Redesigning a minibinder against an ASCH domain protein

The target is an ASCH domain-containing protein from the Patescibacteria group, possibly a single domain of it, and the binder is a helical protein of 77 residues. All structures and effects on binding described here come from computational prediction, not from laboratory measurement.

Target sequence: MKTLKFDEKFVGPILAGEKTNTWRLFDEKNLKTGDEIEFINKQTGETFAKAKLTDVFEKPFKDLTPEDFEGHEKFPSEKEMFETYSKYYGKQVSSQTPVKIIHFKLL

Starting binder: GAAPVTEAEIDRIVGRQRGPYRWYIYLILKQIQRLRRRAARRRSRRIRRRLRRAARRLWRYLAEDPEVRALIARVAG

In silico complex, binder last:
Amino acid sequence: MKTLKFDEKFVGPILAGEKTNTWRLFDEKNLKTGDEIEFINKQTGETFAKAKLTDVFEKPFKDLTPEDFEGHEKFPSEKEMFETYSKYYGKQVSSQTPVKIIHFKLL
Amino acid sequence: GAAPVTEAEIDRIVGRQRGPYRWYIYLILKQIQRLRRRAARRRSRRIRRRLRRAARRLWRYLAEDPEVRALIARVAG
Repeated sequence: MKTLKFDEKFVGPILAGEKTNTWRLFDEKNLKTGDEIEFINKQTGETFAKAKLTDVFEKPFKDLTPEDFEGHEKFPSEKEMFETYSKYYGKQVSSQTPVKIIHFKLL
Repeated sequence: GAAPVTEAEIDRIVGRQRGPYRWYIYLILKQIQRLRRRAARRRSRRIRRRLRRAARRLWRYLAEDPEVRALIARVAG
């Protein structure tokens, strides 16, 4: 069973149905539409949900639309968004960097 | 045609924003601007539907701004 890890701060919003979209950079898990995934609390290591991926696609950050933010946290600026993901991955992130946009539904 | 959404309008509206939605509001306004520009070149029910959806997103955050209300009436009316 493929898994996705989430920072603990997202567990509540996911379970409440407020967060229905996650973005992954440099993804090597080959996630696909239709996959059933276990969601793991990063801090505790515990599974907190199971989900089905309803839409998975990739685009560079420069091509993000308001639709791509549905069910996703927003950022005060593009610079702060790039800094956030650069810190997460320890790599430079720019408008050309691909982002995998992953919509999901809890099972 | 239809009067375009200008950079000056976008700059004024975005310039009044504070907090975590500022850039998202900018993206919505740019989307409306692009869709309005396309609508000036040809009629499309799909483009009108997308404009109405974008206007609803904007309304959600900025319904109390009179300039935003006027913009929405112009593009989604």

The starting design rests mainly on its second helix. The binder's Trp23 lies against the target's Phe69, Ser77, Glu78 and Met81, while Tyr24 meets target Pro66, Phe69 and Lys74. Further along, binder Leu27 touches target Phe69, Ile28 and Gln31 touch Pro66, and Gln31 hydrogen-bonds to Glu67. From the preceding loop, binder Tyr21 leans on target Lys74. From the third helix, Arg57 contacts target Pro66 and forms salt bridges with Glu67 and Glu70.

Every replacement is made in the binder. Each step is built on, and compared with, the baseline, meaning the best design so far.

Step 1. Tyr21→Arg, Arg22→Tyr, Leu27→Phe and Ile28→Leu together rank far worse, and the model cannot place the binder reliably. Leu27 and Ile28 had fitted against the target's Phe69 and Pro66, and reshaping both may spoil that fit. Arg21 also puts a positive charge where tyrosine met target Lys74. The starting design remains the baseline.

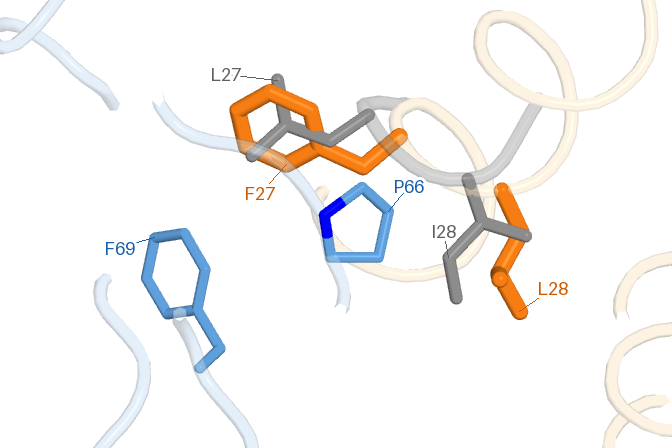
Leu27→Phe and Ile28→Leu laid onto the earlier pose by target Pro66 and Phe69, with old side chains gray, new ones orange and target residues blue. Only one of the repeated predictions is pictured each time, with dashes for its possible hydrogen bonds; the text counts only contacts that most of the models share.

Step 2. Gln31→Glu ranks about the same and is not kept. Glutamate still touches the target's Pro66 but loses the hydrogen bond to Glu67. Meanwhile, binder Tyr24 gains a hydrogen bond to the Pro66 backbone and Arg60 a salt bridge with target Glu70, which may offset the loss.

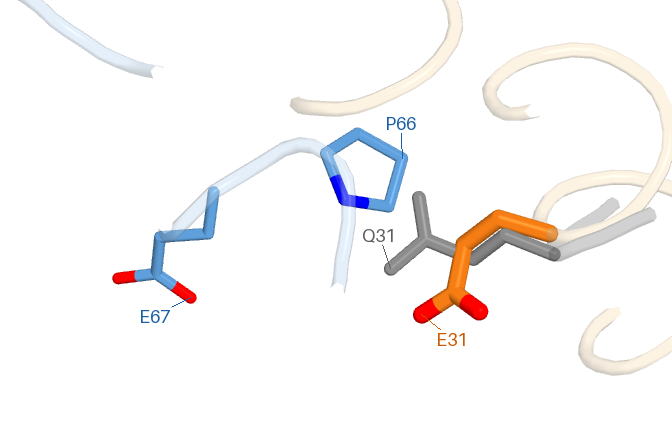
Gln31→Glu with target Pro66 and Glu67.

Step 3. With Gly19→Leu, Gln31→Tyr and Arg57→Tyr, predicted affinity decreases sharply and no dependable pose emerges. Tyrosine cannot reproduce Arg57's salt bridges to the target's Glu67 and Glu70, and a ring at 31 may crowd Pro66. Losing glycine could also strain the binder's loop near target Pro76.

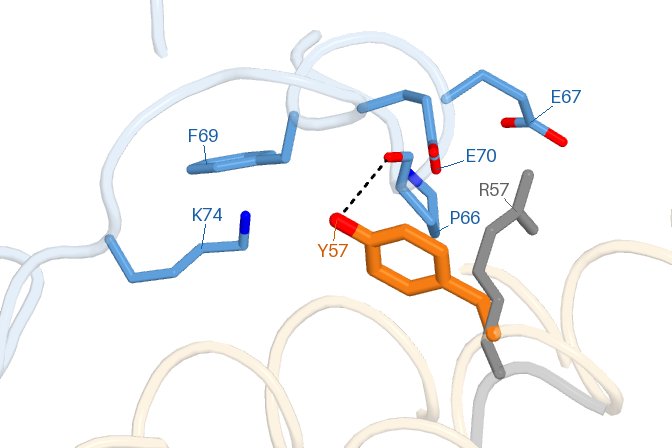
Arg57→Tyr with target Pro66, Glu67, Phe69, Glu70 and Lys74.

Step 4. Tyr21→Asp, Gln31→Tyr and Arg57→Val are expected to hurt greatly, leaving the binder's position uncertain. As in step 3, a ring arrives beside the target's Pro66 while the positive charge facing Glu67 and Glu70 disappears. The shared pattern is suggestive, but it does not separate the causes.

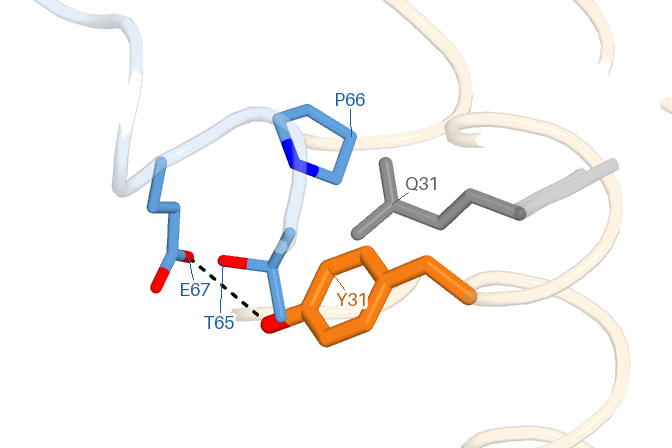
Gln31→Tyr with target Thr65, Pro66 and Glu67.

Step 5. After Trp23→Phe, Gln31→Glu and Arg38→Glu, the modelled interface improves, and this becomes the baseline. Phe23 keeps tryptophan's contacts with the target's Phe69, Ser77, Glu78 and Met81, and its backbone now hydrogen-bonds to that of target Phe75. Perhaps the smaller ring lets the main chains approach. Glu31 stays on Pro66, although both it and Arg57 lose their polar links to target Glu67. Position 38 has no steady target contact. Gln31→Glu was neutral alone, which points toward the other replacements without isolating either.

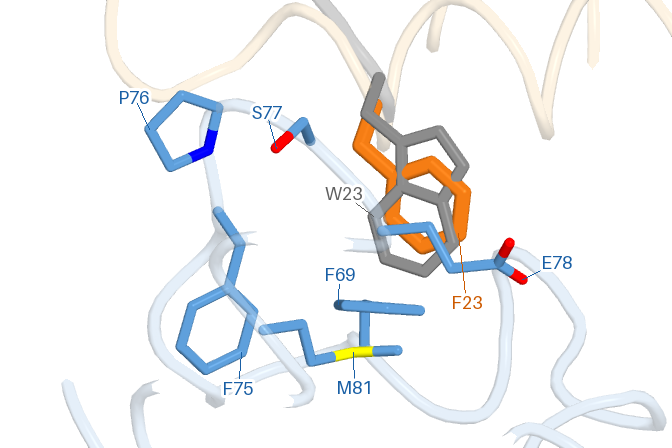
Trp23→Phe with target Phe69, Phe75, Pro76, Ser77, Glu78 and Met81.

Step 6. Gly19→Gln, Glu31→Ala and Arg57→Lys rank much worse, with no trustworthy pose. Lysine preserves the charge but lacks the broad guanidinium group that paired with the target's Glu70, and alanine offers Pro66 less surface. The loop glycine is also lost again, so several explanations remain open.

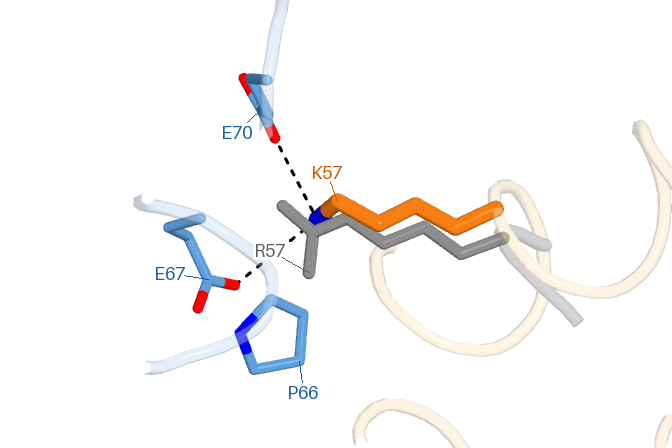
Arg57→Lys with target Pro66, Glu67 and Glu70.

Step 7. The combination of Tyr21→Phe, Tyr24→Lys and Arg57→Lys makes the modelled interface deteriorate severely, and the binder finds no settled position. Tyr24 had spanned the target's Pro66, Phe69 and Lys74. Lysine removes that flat surface and brings like charge toward Lys74, plausibly a greater disturbance than the milder replacements at 21 and 57.

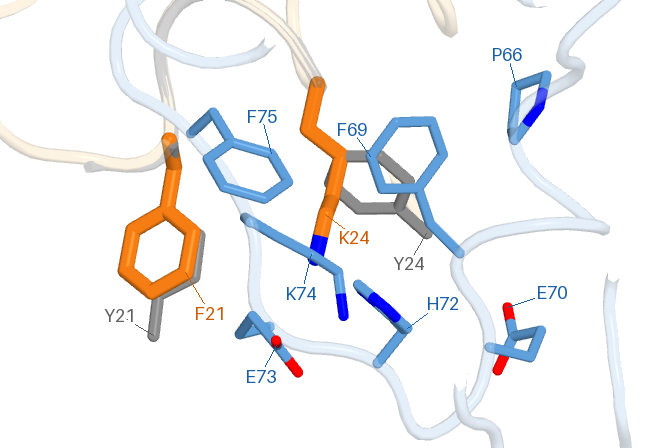
Tyr24→Lys and Tyr21→Phe laid onto the earlier pose, near target Pro66, Phe69, Glu70, Lys74 and Phe75.

Step 8. Arg22→Lys, Phe23→Leu, Glu31→Trp and Arg53→Val bring a large decrease in predicted affinity and no credible pose. Arg22 and Arg53 only grazed the target, so the other replacements are likelier causes. Leucine may not fill the space by target Phe69 and Met81, while tryptophan may be too bulky beside Pro66.

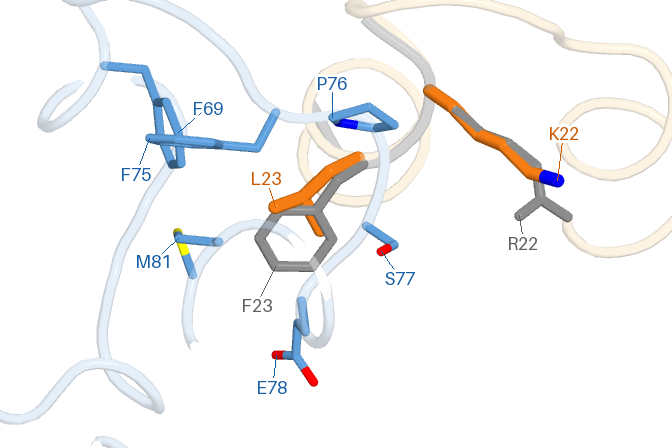
Phe23→Leu and Arg22→Lys with target Phe69, Phe75, Pro76, Ser77, Glu78 and Met81.

Step 9. Tyr21→Asn, Arg36→Ser, Ile47→Val and Ala63→Ser rank better and are all carried forward. Asn21 only brushes the target's Lys74 and Phe75, where tyrosine had rested on Lys74, and binder Arg57 stops touching Glu67. The other replaced positions have no steady target contact. These contacts do not explain the gain, though they show that position 21 can do without a ring.

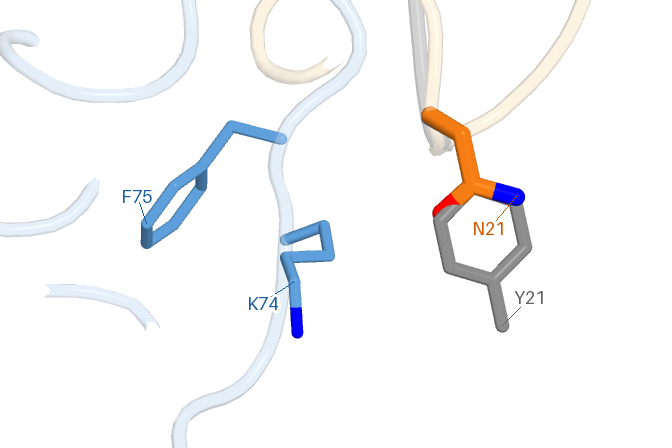
Tyr21→Asn with target Lys74 and Phe75.

Step 10. Phe23→Tyr, Tyr24→Arg and Leu27→Ile are expected to hurt badly, and the model offers no reliable placement. All these positions had met the target's Phe69. The variant adds a hydroxyl at 23, a positive charge near target Lys74 and a branch close to the backbone at 27, any of which could disrupt the hydrophobic fit.

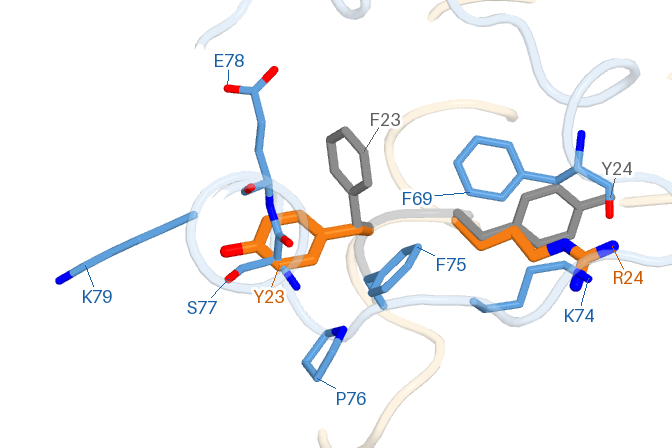
Phe23→Tyr and Tyr24→Arg laid onto the earlier pose, near target Phe69, Lys74, Phe75, Pro76 and Glu78.

Step 11. With Arg22→Met, Phe23→Leu and Tyr24→His, the design ranks far worse and its pose is uncertain. In this baseline, Arg22 hydrogen-bonds to the backbone of the target's Pro76, which a methionine side chain cannot do. Both large rings against target Phe69 also give way to smaller groups, probably leaving it poorly covered.

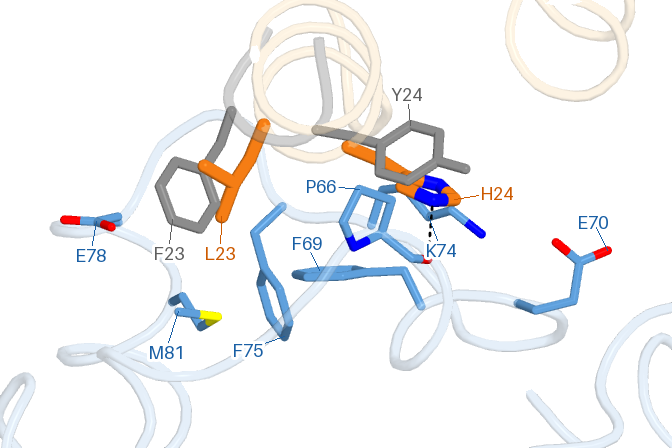
Phe23→Leu and Tyr24→His with target Pro66, Phe69, Glu70, Lys74, Phe75, Glu78 and Met81.

Step 12. Arg57→Met decreases predicted affinity and is dropped. Methionine touches the target's Pro66 and Glu70 but cannot form the Glu70 salt bridge. Elsewhere, binder Arg22 loses its hydrogen bond and contact with target Pro76, and Leu27 leaves Pro66. In this baseline, the arginine appears to help seat the whole binder.

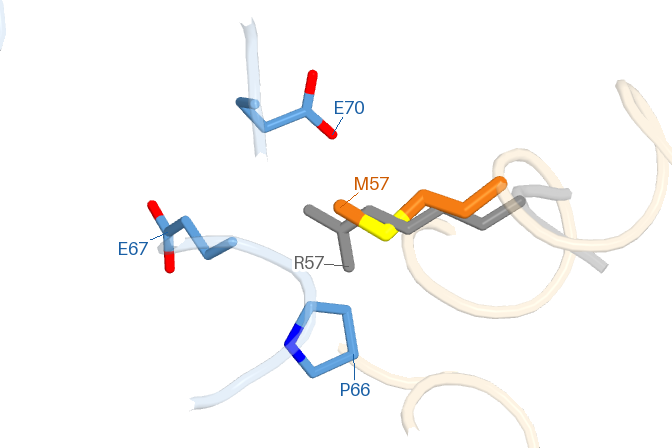
Arg57→Met with target Pro66, Glu67 and Glu70.

Step 13. Under Leu27→Ile, Ile28→Lys and Arg57→Thr, the modelled interface deteriorates greatly, with no convincing pose. Each of these positions had touched the target's Pro66. Lysine puts charge against its nonpolar ring, isoleucine reshapes the neighbouring contact and threonine gives up the bridge to target Glu70, so the damage may be cumulative.

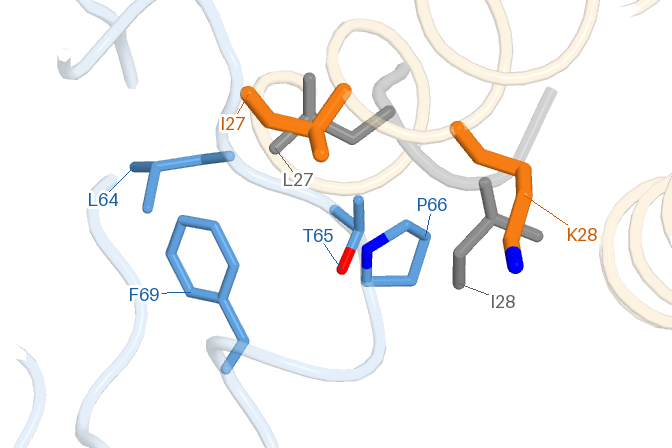
Leu27→Ile and Ile28→Lys with target Leu64, Thr65, Pro66 and Phe69.

Step 14. Arg22→Lys, Phe23→Glu, Leu27→Tyr and Arg57→Gly rank much worse, and the binder cannot be docked with confidence. Glu23 would set a negative charge among the target's Phe69, Met81 and acidic Glu78, a poor substitute for an aromatic ring. Tyr27 adds bulk, while Gly57 removes a salt bridge and may loosen the binder's third helix.

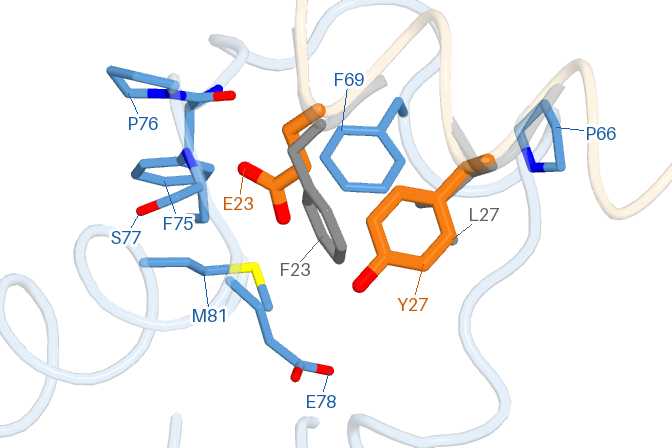
Phe23→Glu and Leu27→Tyr laid onto the earlier pose, near target Pro66, Phe69, Phe75, Glu78 and Met81.

Step 15. Pro20→Ala, Arg22→Met and Glu31→Ser are expected to hurt, although the binder stays in place. Ala20 keeps the backbone hydrogen bond to the target's Phe75, Ser31 still touches Pro66, and Asn21 gains contact with Lys74. Met22 rests on target Pro76 but loses the hydrogen bond. That loss is a plausible cause, as is a floppier binder loop without proline.

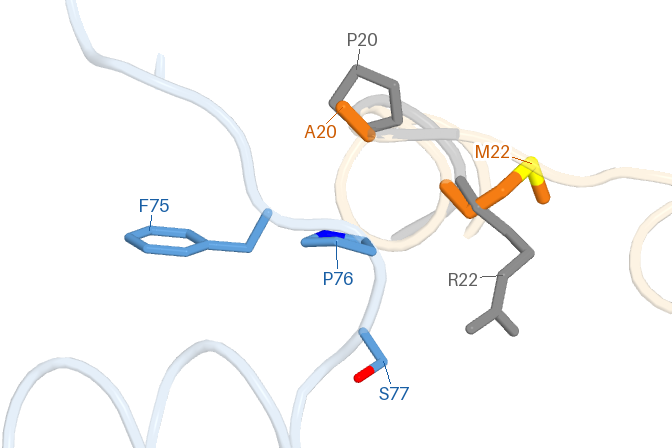
Pro20→Ala and Arg22→Met with target Phe75, Pro76 and Ser77.

Step 16. Ala2→Ser, Glu31→Tyr and Arg48→Met make predicted affinity decrease steeply. Of these positions, only 31 steadily touches the target, and tyrosine extends its reach from Pro66 to Thr65. Binder Arg53 gains a salt bridge with target Glu67, which Arg57 now touches too. At the other end, however, binder Pro20 and Arg22 lose their hydrogen bonds to target Phe75 and Pro76. The ring may tilt the binder away from that loop, so added contact at one end can be costly at the other.

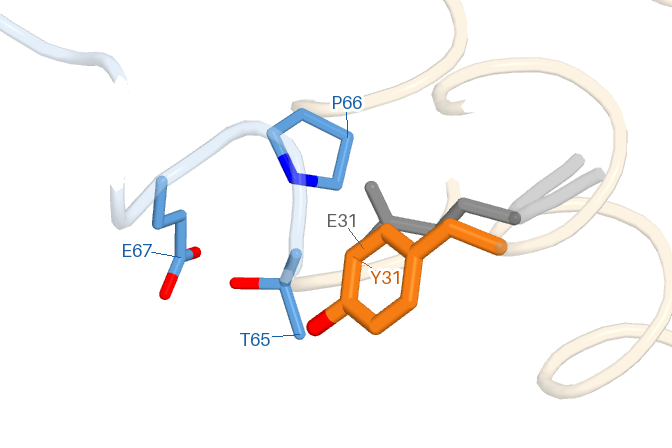
Glu31→Tyr with target Thr65, Pro66 and Glu67.

Step 17. Tyr61→Glu ranks better and becomes the baseline. Neither side chain steadily touches the target, yet binder Asn21 now rests on target Lys74 and Arg57 regains contact with Glu67. The effect seems indirect. Glutamate might steady the arginine-rich third helix, though the contacts do not establish this.

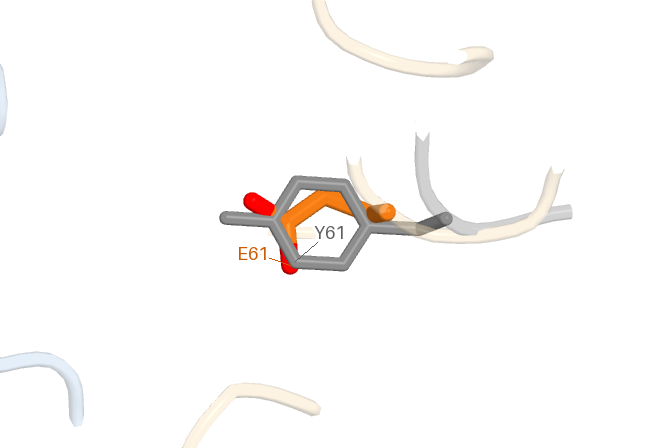
Tyr61→Glu, with no target residue close enough to be drawn.

Step 18. Ala3→Arg leaves predicted affinity essentially unchanged and is not adopted. The position lies in the binder's opening loop and has no steady target contact before or after, so the new charge presumably finds no partner there.

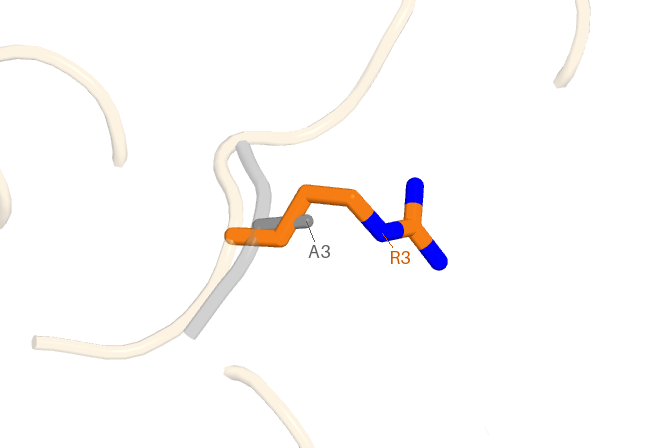
Ala3→Arg, with no target residue near enough to be shown.

Step 19. Arg57→Met ranks about level with the baseline, which retains arginine. Methionine keeps the contact with the target's Glu67 but loses the Glu70 salt bridge, and binder Glu31 comes close to the like-charged Glu67. Unlike in step 12, binder Arg22 keeps its hold on target Pro76. The baseline also has binder Arg60 paired with Glu70, which may cushion the loss. The cost of a replacement evidently depends on its surroundings.

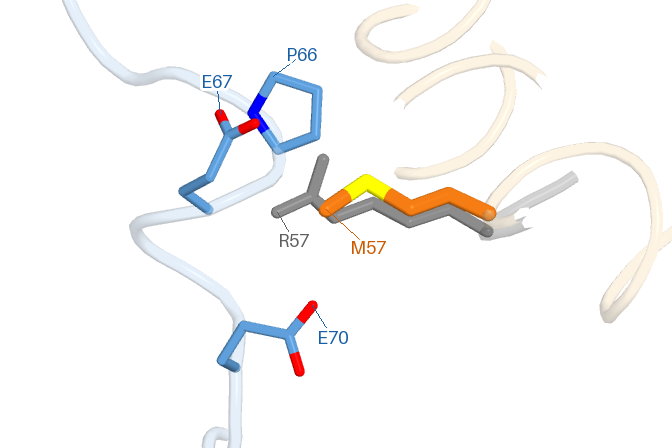
Arg57→Met with target Pro66, Glu67 and Glu70.

The best design overall comes from step 17. It ranks far better than the start, and its interface is predicted with confidence. It carries Tyr21→Asn, Trp23→Phe, Gln31→Glu, Arg36→Ser, Arg38→Glu, Ile47→Val, Tyr61→Glu and Ala63→Ser.

Final binder: GAAPVTEAEIDRIVGRQRGPNRFYIYLILKEIQRLSREAARRRSRRVRRRLRRAARRLWRELSEDPEVRALIARVAG

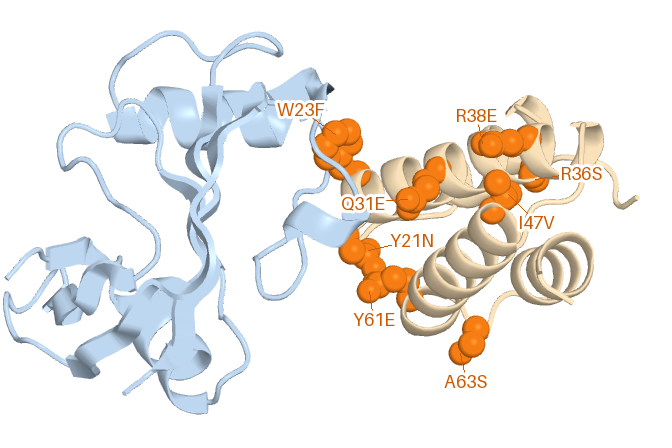
The whole final complex, with the target pale blue, the binder pale orange and side chains that differ from the start as orange spheres.

For this target, the predictions favor a hydrophobic helix face over its Pro66 and Phe69. On the binder, that means phenylalanine at 23 reaching toward target Met81, tyrosine at 24 extending to Lys74, and aliphatic Leu27 and Ile28. Apart from Trp23→Phe, every variant altering these positions ranks far worse, although each contains several replacements.

At one edge, the predictions favor hydrogen bonds to the backbone of the target's Phe75 and Pro76, supplied by the binder's main chain at 20 and 23 and by Arg22. A small polar residue suffices at 21. At the other edge, Arg57 and Arg60 suit the target's acidic Glu70, though Arg57 is dispensable in the best design. Glutamine or glutamate fits at 31, and glutamate is favored at 61, outside the interface.

The predictions argue against large rings at 31, against charged residues at 23, 24 or 28, and against gaining contacts near the target's Pro66 at the expense of the hold on its Phe75 and Pro76.